# A minibinder against antibiotic biosynthesis monooxygenase

## The starting design

The starting design was a helical minibinder of 79 residues, modelled against antibiotic biosynthesis monooxygenase.

Target sequence: MATVINRLTVTGDAEEFERILGKITEYMSAQPGFLGHTLYRSRRNPKVYVEIAHWASAEQHRAAMQGDGFRSQVKLLGAHAVPEPDVFVEVESSGRHADGDSGKAESQGGPVAEPVTR

Starting binder sequence: QLKELLKKLKKYLSEKEIEEILETAEEFFEEFKKAGKTPEEAIEFLKGIYYPMFDDPKHKDLFADVLEEFLKEKEKKKQ

This is the structural model for those sequences.
């Protein structure tokens, strides 16, 4: 799984920026390997946004970026924002502990060898 | 410079794929300049767009270098 985190600083029209980014999201959400996307805006500096997107692989993200749906909108985006994208790997995830509750009964007695969690 | 960088990049990507990506990047470069970005701003923007296209750190940095040198040469030729 590849996580793309893109910090964007709006330099042009914020309404136009959000509209263009929405079209990119519409395109990306239809591509193989897309898992999800969230867009945040900084409360302290409302010109700064952070986009977080999850892909099944970096290769699938790369293929999606070559399509016309992305390329056409990126040409428009450059007038309104400066992106700082990067690709991250997940180090830790916390939540409702559906994965974190490994049953001791399955680990078999004695000094318990903890199963490798995902 | 560019020639040596391209030779290294060809170990990981086909010549055809490299050419297609660079032609697309040049199109973006010209559009961003028309939209008011300086050549330097446009190059940095494009490096940011293409950096996530690769997951191997060596390929990411190598491609960013190729892109920068390619676009700088294109800008020089327009004089």
């Amino acid at each position: 799984m590849a996580t793309v985190i893109n910090r964007l600083t709006v330099t042009g029209d914020a309404e136009e920026f959000e509209r263009i980014l929405g079209k990119i999201t519409e395109y990306m959400s239809a591509q193989p390997g897309f898992l999800g996307h969230t867009l945040y805006r900084s409360r302290r500096n409302p010109k700064v946004y952070v986009e977080i997107a999850h892909w099944a692989s970096a290769e699938q993200h790369r293929a999606a970026m070559q399509g016309d749906g992305f390329r056409s909108q990126v040409k428009l985006l450059g007038a309104h924002a400066v992106p700082e994208p990067d690709v991250f790997v997940e180090v830790e995830s916390s939540g409702r502990h559906a994965d974190g509750d490994s049953g001791k009964a399955e680990s078999q007695g004695g000094p318990v060898a903890e199963p490798v969690t995902r | 410079q560019l020639k040596e960088l391209l030779k290294k990049l060809k170990k990981y990507l086909s010549e055809k794929e490299i050419e297609e990506i660079l032609e697309t990047a040049e199109e973006f470069f010209e559009e961003f300049k028309k939209a008011g970005k300086t050549p330097e701003e446009a190059i940095e923007f494009l490096k940011g767009i293409y950096y996530p296209m690769f997951d191997d750190p060596k390929h990411k940095d190598l491609f960013a270098d190729v892109l920068e040198e390619f676009l700088k040469e294109k800008e020089k030729k327009k004089q």

All structures and outcomes here are unverified predictions from a structural model, not measurements.

Binder helix 2 lay along the target's helical stretch from R71 to A79. Binder T24 hydrogen-bonded to R71, E27 formed a salt bridge with K75, and F28 rested on R71, V74 and K75. From a binder loop, K37 reached the backbone of target G78. In helix 3, F45 touched target strand residue P83, and the following loop set M53 against target R62 and M65. Each step applied one edit to the template, the best design up to that point.

## Helix 3 and the following loop

Step 1 changed M to F at position 53, and the variant was predicted to bind about as well as the template. The ring kept methionine's contacts with target R62 and M65 and reached Q66, but the backbone hydrogen bond to R62 was lost. The pose shifted, bringing binder Y51 onto target D86 and taking F54 off R62. Gains and losses may have cancelled, and the edit was not kept.

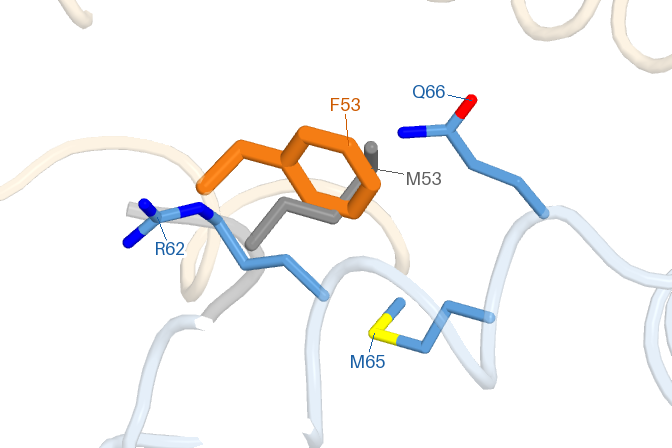
M to F at position 53 near target R62, M65 and Q66, with the old side chain gray, the new one orange and target residues blue. These views use one predicted model apiece and draw its polar contacts as dashes; only those that persist from model to model count as bonds in the text.

In step 2, G to R at position 48 raised predicted binding. Glycine had only grazed target P85, whereas arginine lay against V82. Binder I49, Y51 and P52 gained contacts with target P83, D86 and H61, respectively, although E31 left K75 and F54 left R62. A long side chain probably helped helix 3 engage the target strand. This variant became the template.

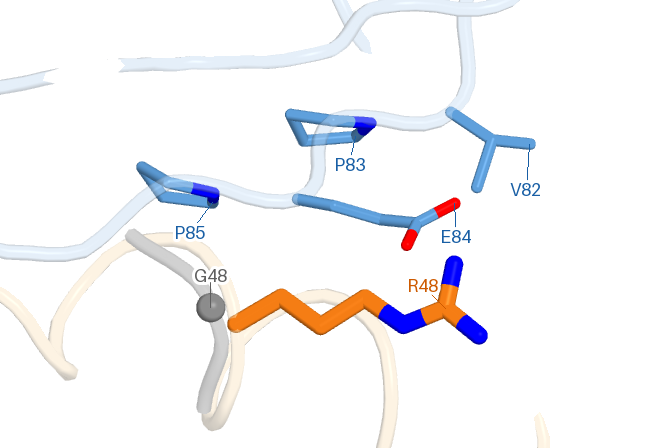
G to R at position 48, with target V82, P83, E84 and P85.

## Helix 2

In step 3, predicted binding was stronger after F to A at position 28. Alanine gave up the ring's contacts with target R71 and V74 and touched only K75. However, binder E23 gained a salt bridge with R71, E17 a hydrogen bond to Q66, and E27 closer contact with K75. Removing bulk may have let the whole helix settle against the target. The edit was carried forward.

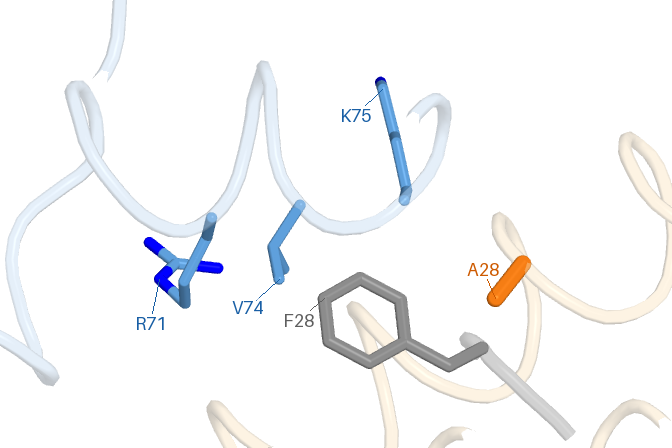
F to A at position 28, with target R71, V74 and K75.

With E to N at position 20, step 4 gave a tighter modelled association than the template. Both residues touched target R71, but asparagine's neutral amide also hydrogen-bonded to Q66, apparently taking over that role from binder E17. Binder I49 gained contact with target F70, while M53 lost contact with Q66. The edit joined the template.

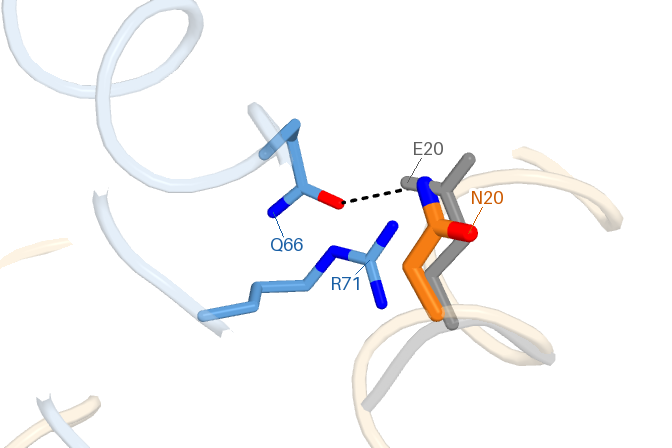
E to N at position 20, with target Q66 and R71.

Step 5 tested E to L at position 17: predicted binding deteriorated. Leucine still touched target Q66 but could not replace glutamate's salt bridge with R62, and binder N20 lost its hold on Q66 and R71. A new salt bridge from binder D55 to R62 apparently did not compensate. Glutamate was retained.

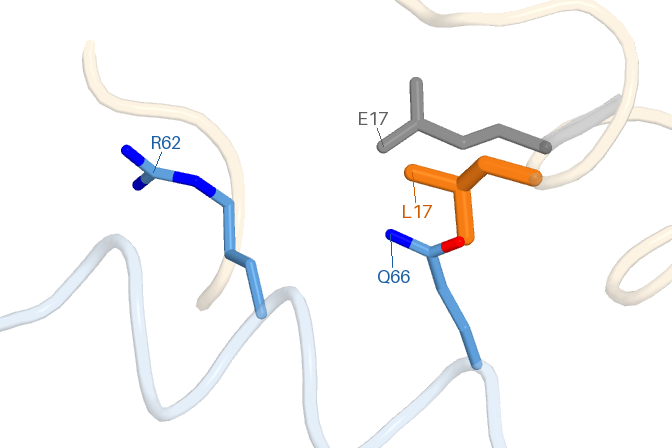
E to L at position 17, with target R62 and Q66.

## The loop after helix 3

In step 6, with M to H at position 53, the binder plausibly bound better in the model. Methionine had rested on target R62 and M65; histidine lay against A58, H61 and R62 and hydrogen-bonded to H61. Binder P52 gained contact with target D86, while R48 left P83. A ring able both to pack and to hydrogen-bond seemed to suit this partly polar patch, and the edit was adopted.

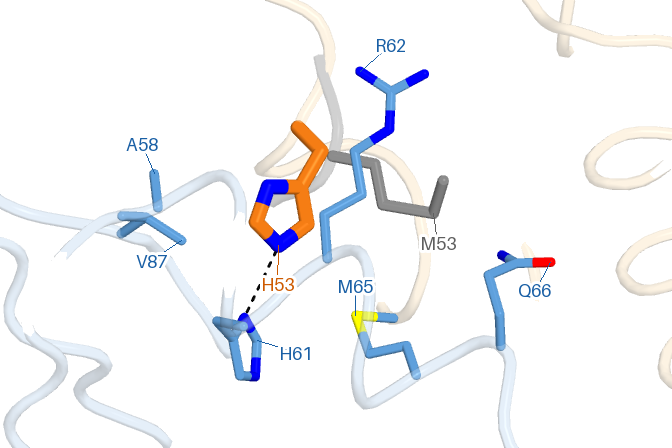
M to H at position 53, with target A58, H61, R62, M65, Q66 and V87.

Step 7 changed P to I at position 52, and the variant was computed to bind about as well as the template. Isoleucine kept proline's contacts with target P85 and D86 and added V87. Neighbouring H53 moved toward target M65, losing its contact with A58 and its hydrogen bond to H61, which may have offset the gain. Proline stayed.

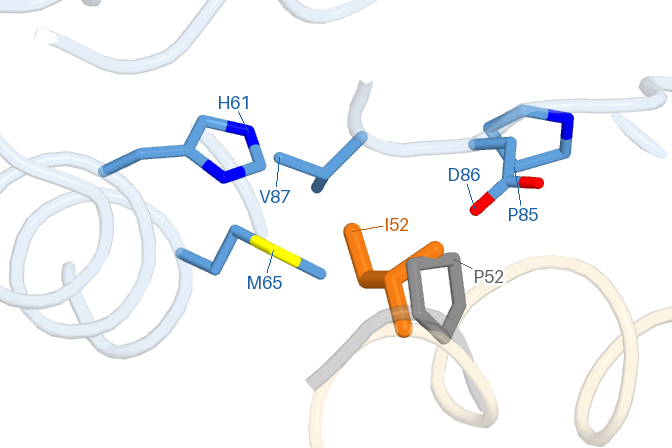
P to I at position 52, with target H61, M65, P85, D86 and V87.

## The facing surfaces of helices 2 and 3

Applying T to R at position 24 in step 8 lowered predicted binding sharply. Like threonine, arginine touched target R71, but it placed a bulky, positive side chain beside another positive charge. Binder E17 and N20 lost their interactions with Q66, and A28 left K75. Crowding probably unseated helix 2, with repulsion perhaps adding to the cost. The edit was discarded.

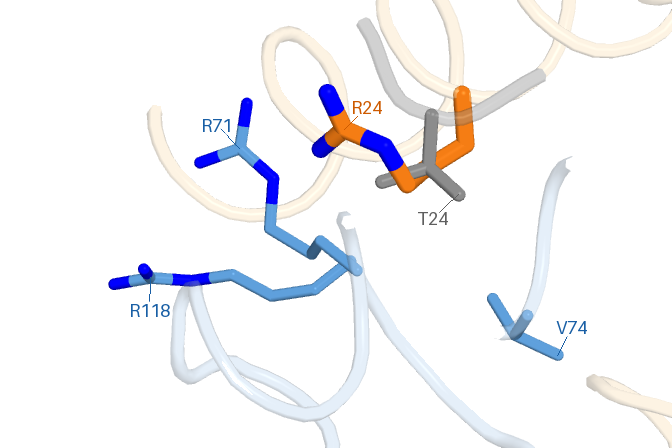
T to R at position 24, with target R71, V74 and R118.

In step 9, predicted binding was weaker after F to M at position 45. The ring had spanned target V74, L77, G78 and P83, whereas methionine touched only P83. Nearby contacts rearranged, and binder R48 lost a salt bridge with target E84. A broad, rigid ring appeared to fill this nonpolar patch better than a flexible chain, so phenylalanine remained.

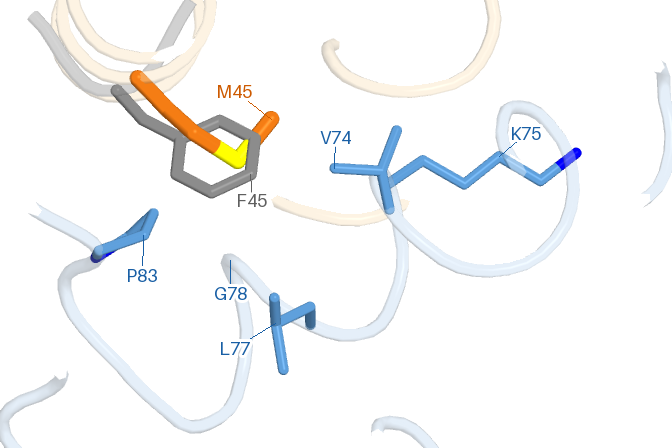
F to M at position 45, with target V74, K75, L77, G78 and P83.

With T to F at position 24, step 10 gave a far weaker modelled association than the template. The ring extended threonine's contact with target R71 to V74 and K75. Yet binder A28 again left K75, and the hydrogen bonds from N20 to Q66 and from K37 to T11 disappeared. Phenylalanine is uncharged, so size was the likelier problem. The edit was dropped.

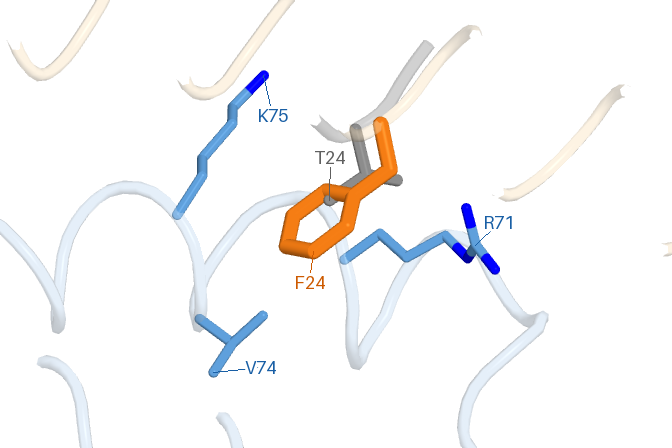
T to F at position 24, with target R71, V74 and K75.

Step 11 tested T to I at position 24: predicted binding fell steeply. Isoleucine kept contact with target R71 and added V74, while binder I49 lost V74, A28 lost K75 and H53 lost A58. Each replacement here was larger than threonine, lacked its hydroxyl and separated A28 from K75, suggesting a need for a small, possibly polar residue. Threonine was kept.

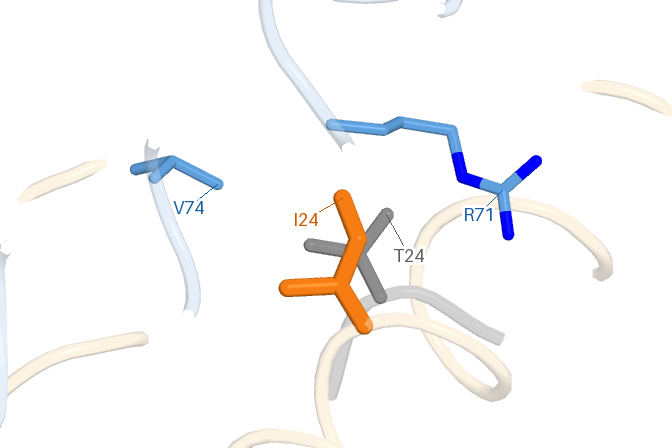
T to I at position 24, with target R71 and V74.

## Loops and helical positions around the binder

In step 12, with H to D at position 53, the binder plausibly bound less well in the model. Aspartate kept a hydrogen bond to target H61 and contact with R62, and added a backbone hydrogen bond to R62, but no longer packed against A58 or H61. Hydrogen bonding without the ring's surface appeared insufficient, and histidine stayed.

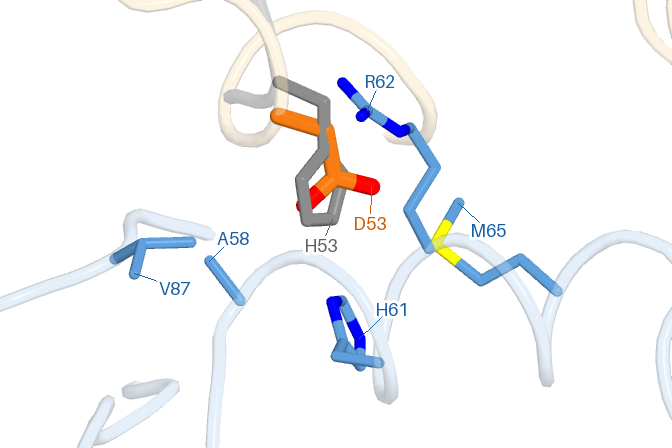
H to D at position 53, with target A58, H61, R62, M65 and V87.

Step 13 changed E to Q at position 19, and the variant was expected to bind about as well as the template. Neither side chain made lasting contact with the target, which probably explained why removing this helix 2 charge mattered little. The template was unchanged.

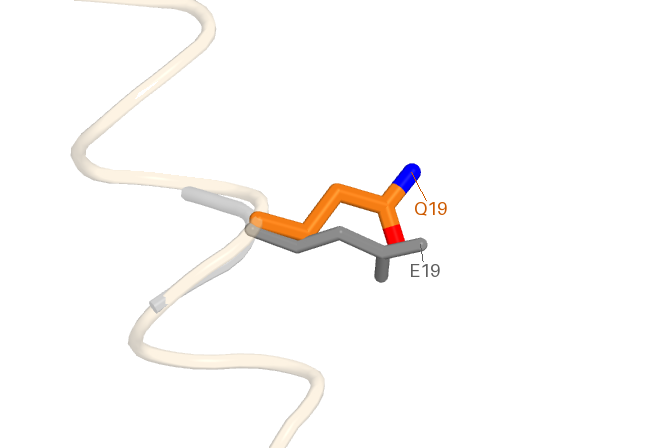
E to Q at position 19, with no target residue close enough to be drawn.

Applying K to Y at position 37 in step 14 reduced predicted binding severely. Lysine had hydrogen-bonded to target T11 and the backbone of G78 while resting on A79. With tyrosine, no reliable bound arrangement emerged, so there were no new contacts to interpret. A stiff ring may have been unable to replace lysine's flexible reach and charged tip. The edit was rejected.

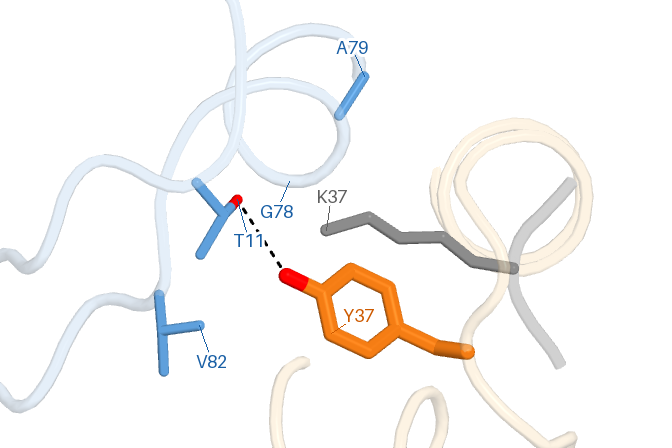
K to Y at position 37, with target T11, G78, A79 and V82.

In step 15, predicted binding was essentially the same after K to A at position 78. This binder position, in helix 4, made no persistent target contact with either residue. Binder K37 lost its hydrogen bond to target T11, suggesting that this bond alone was not essential. The edit was not retained.

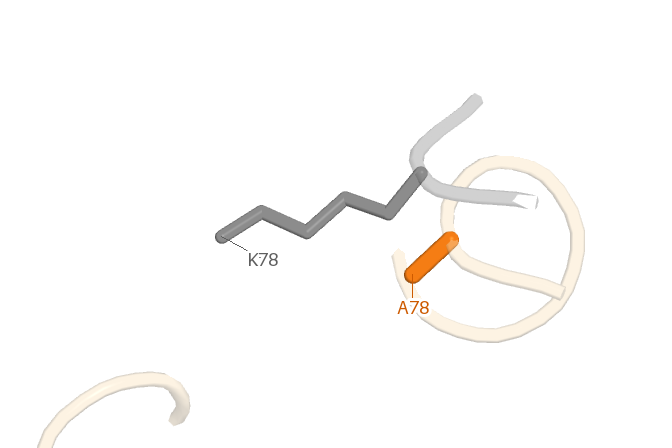
K to A at binder position 78, with no target residue close enough to be drawn.

With I to M at position 49, step 16 gave a weaker modelled association than the template. Both residues lay against target F70, V74 and P83, so the contacts did not explain the decline. Isoleucine's branched, less flexible shape may have fitted better, and it was kept.

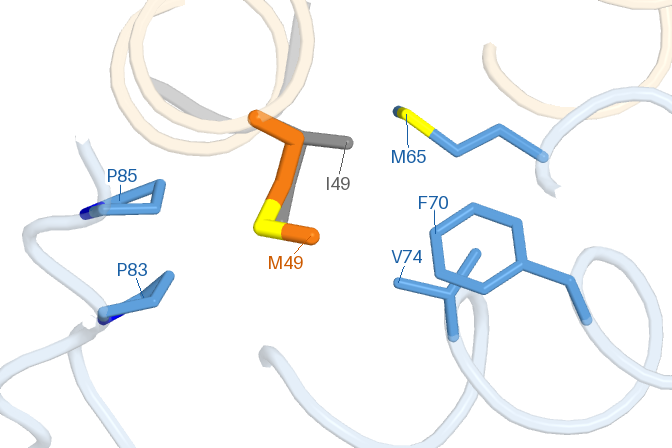
I to M at position 49, with target M65, F70, V74, P83 and P85.

## The resulting design

The best design was the template established in step 6, carrying E to N at position 20, F to A at position 28, G to R at position 48 and M to H at position 53. It was predicted to bind far better than the starting design, with a confidently modelled interface.

Final binder sequence: QLKELLKKLKKYLSEKEIENILETAEEAFEEFKKAGKTPEEAIEFLKRIYYPHFDDPKHKDLFADVLEEFLKEKEKKKQ

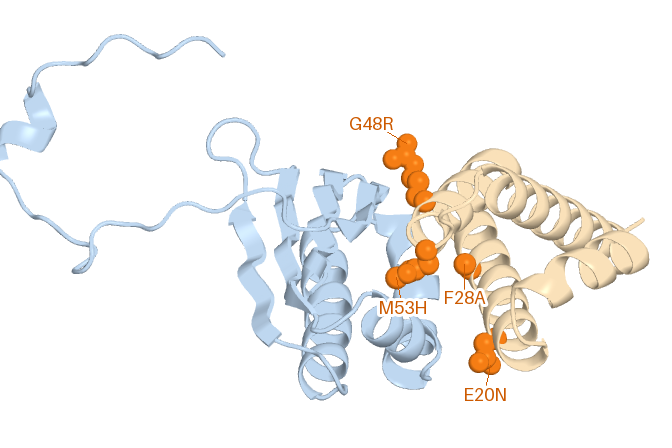
The whole final complex, with the target pale blue, the binder pale orange and side chains that differ from the start as orange spheres.

## What the target wants from a binder

Along helix 2, the predictions favored small residues at binder positions 24 and 28, threonine and alanine, facing target R71 and K75. Around them sat polar partners: binder E17, E23 and E27 paired with target R62, R71 and K75, respectively, and N20 hydrogen-bonded to Q66. In the next loop, they favored lysine at position 37, reaching the backbone of target G78.

On helix 3, the predictions favored aromatic F45 and branched I49 against the target's nonpolar surface around V74 and P83, with the long, positive R48 beside V82 and E84. At position 53, they favored histidine, which both packed against and hydrogen-bonded to target H61.

The changes to avoid were added bulk at position 24, tyrosine at 37, leucine at 17, methionine at 45 or 49 and aspartate at 53. Edits at binder positions 19, 52 and 78 made little predicted difference. Overall, the predictions favored side chains that let their neighbours stay seated, even when a larger residue would have touched more of the target.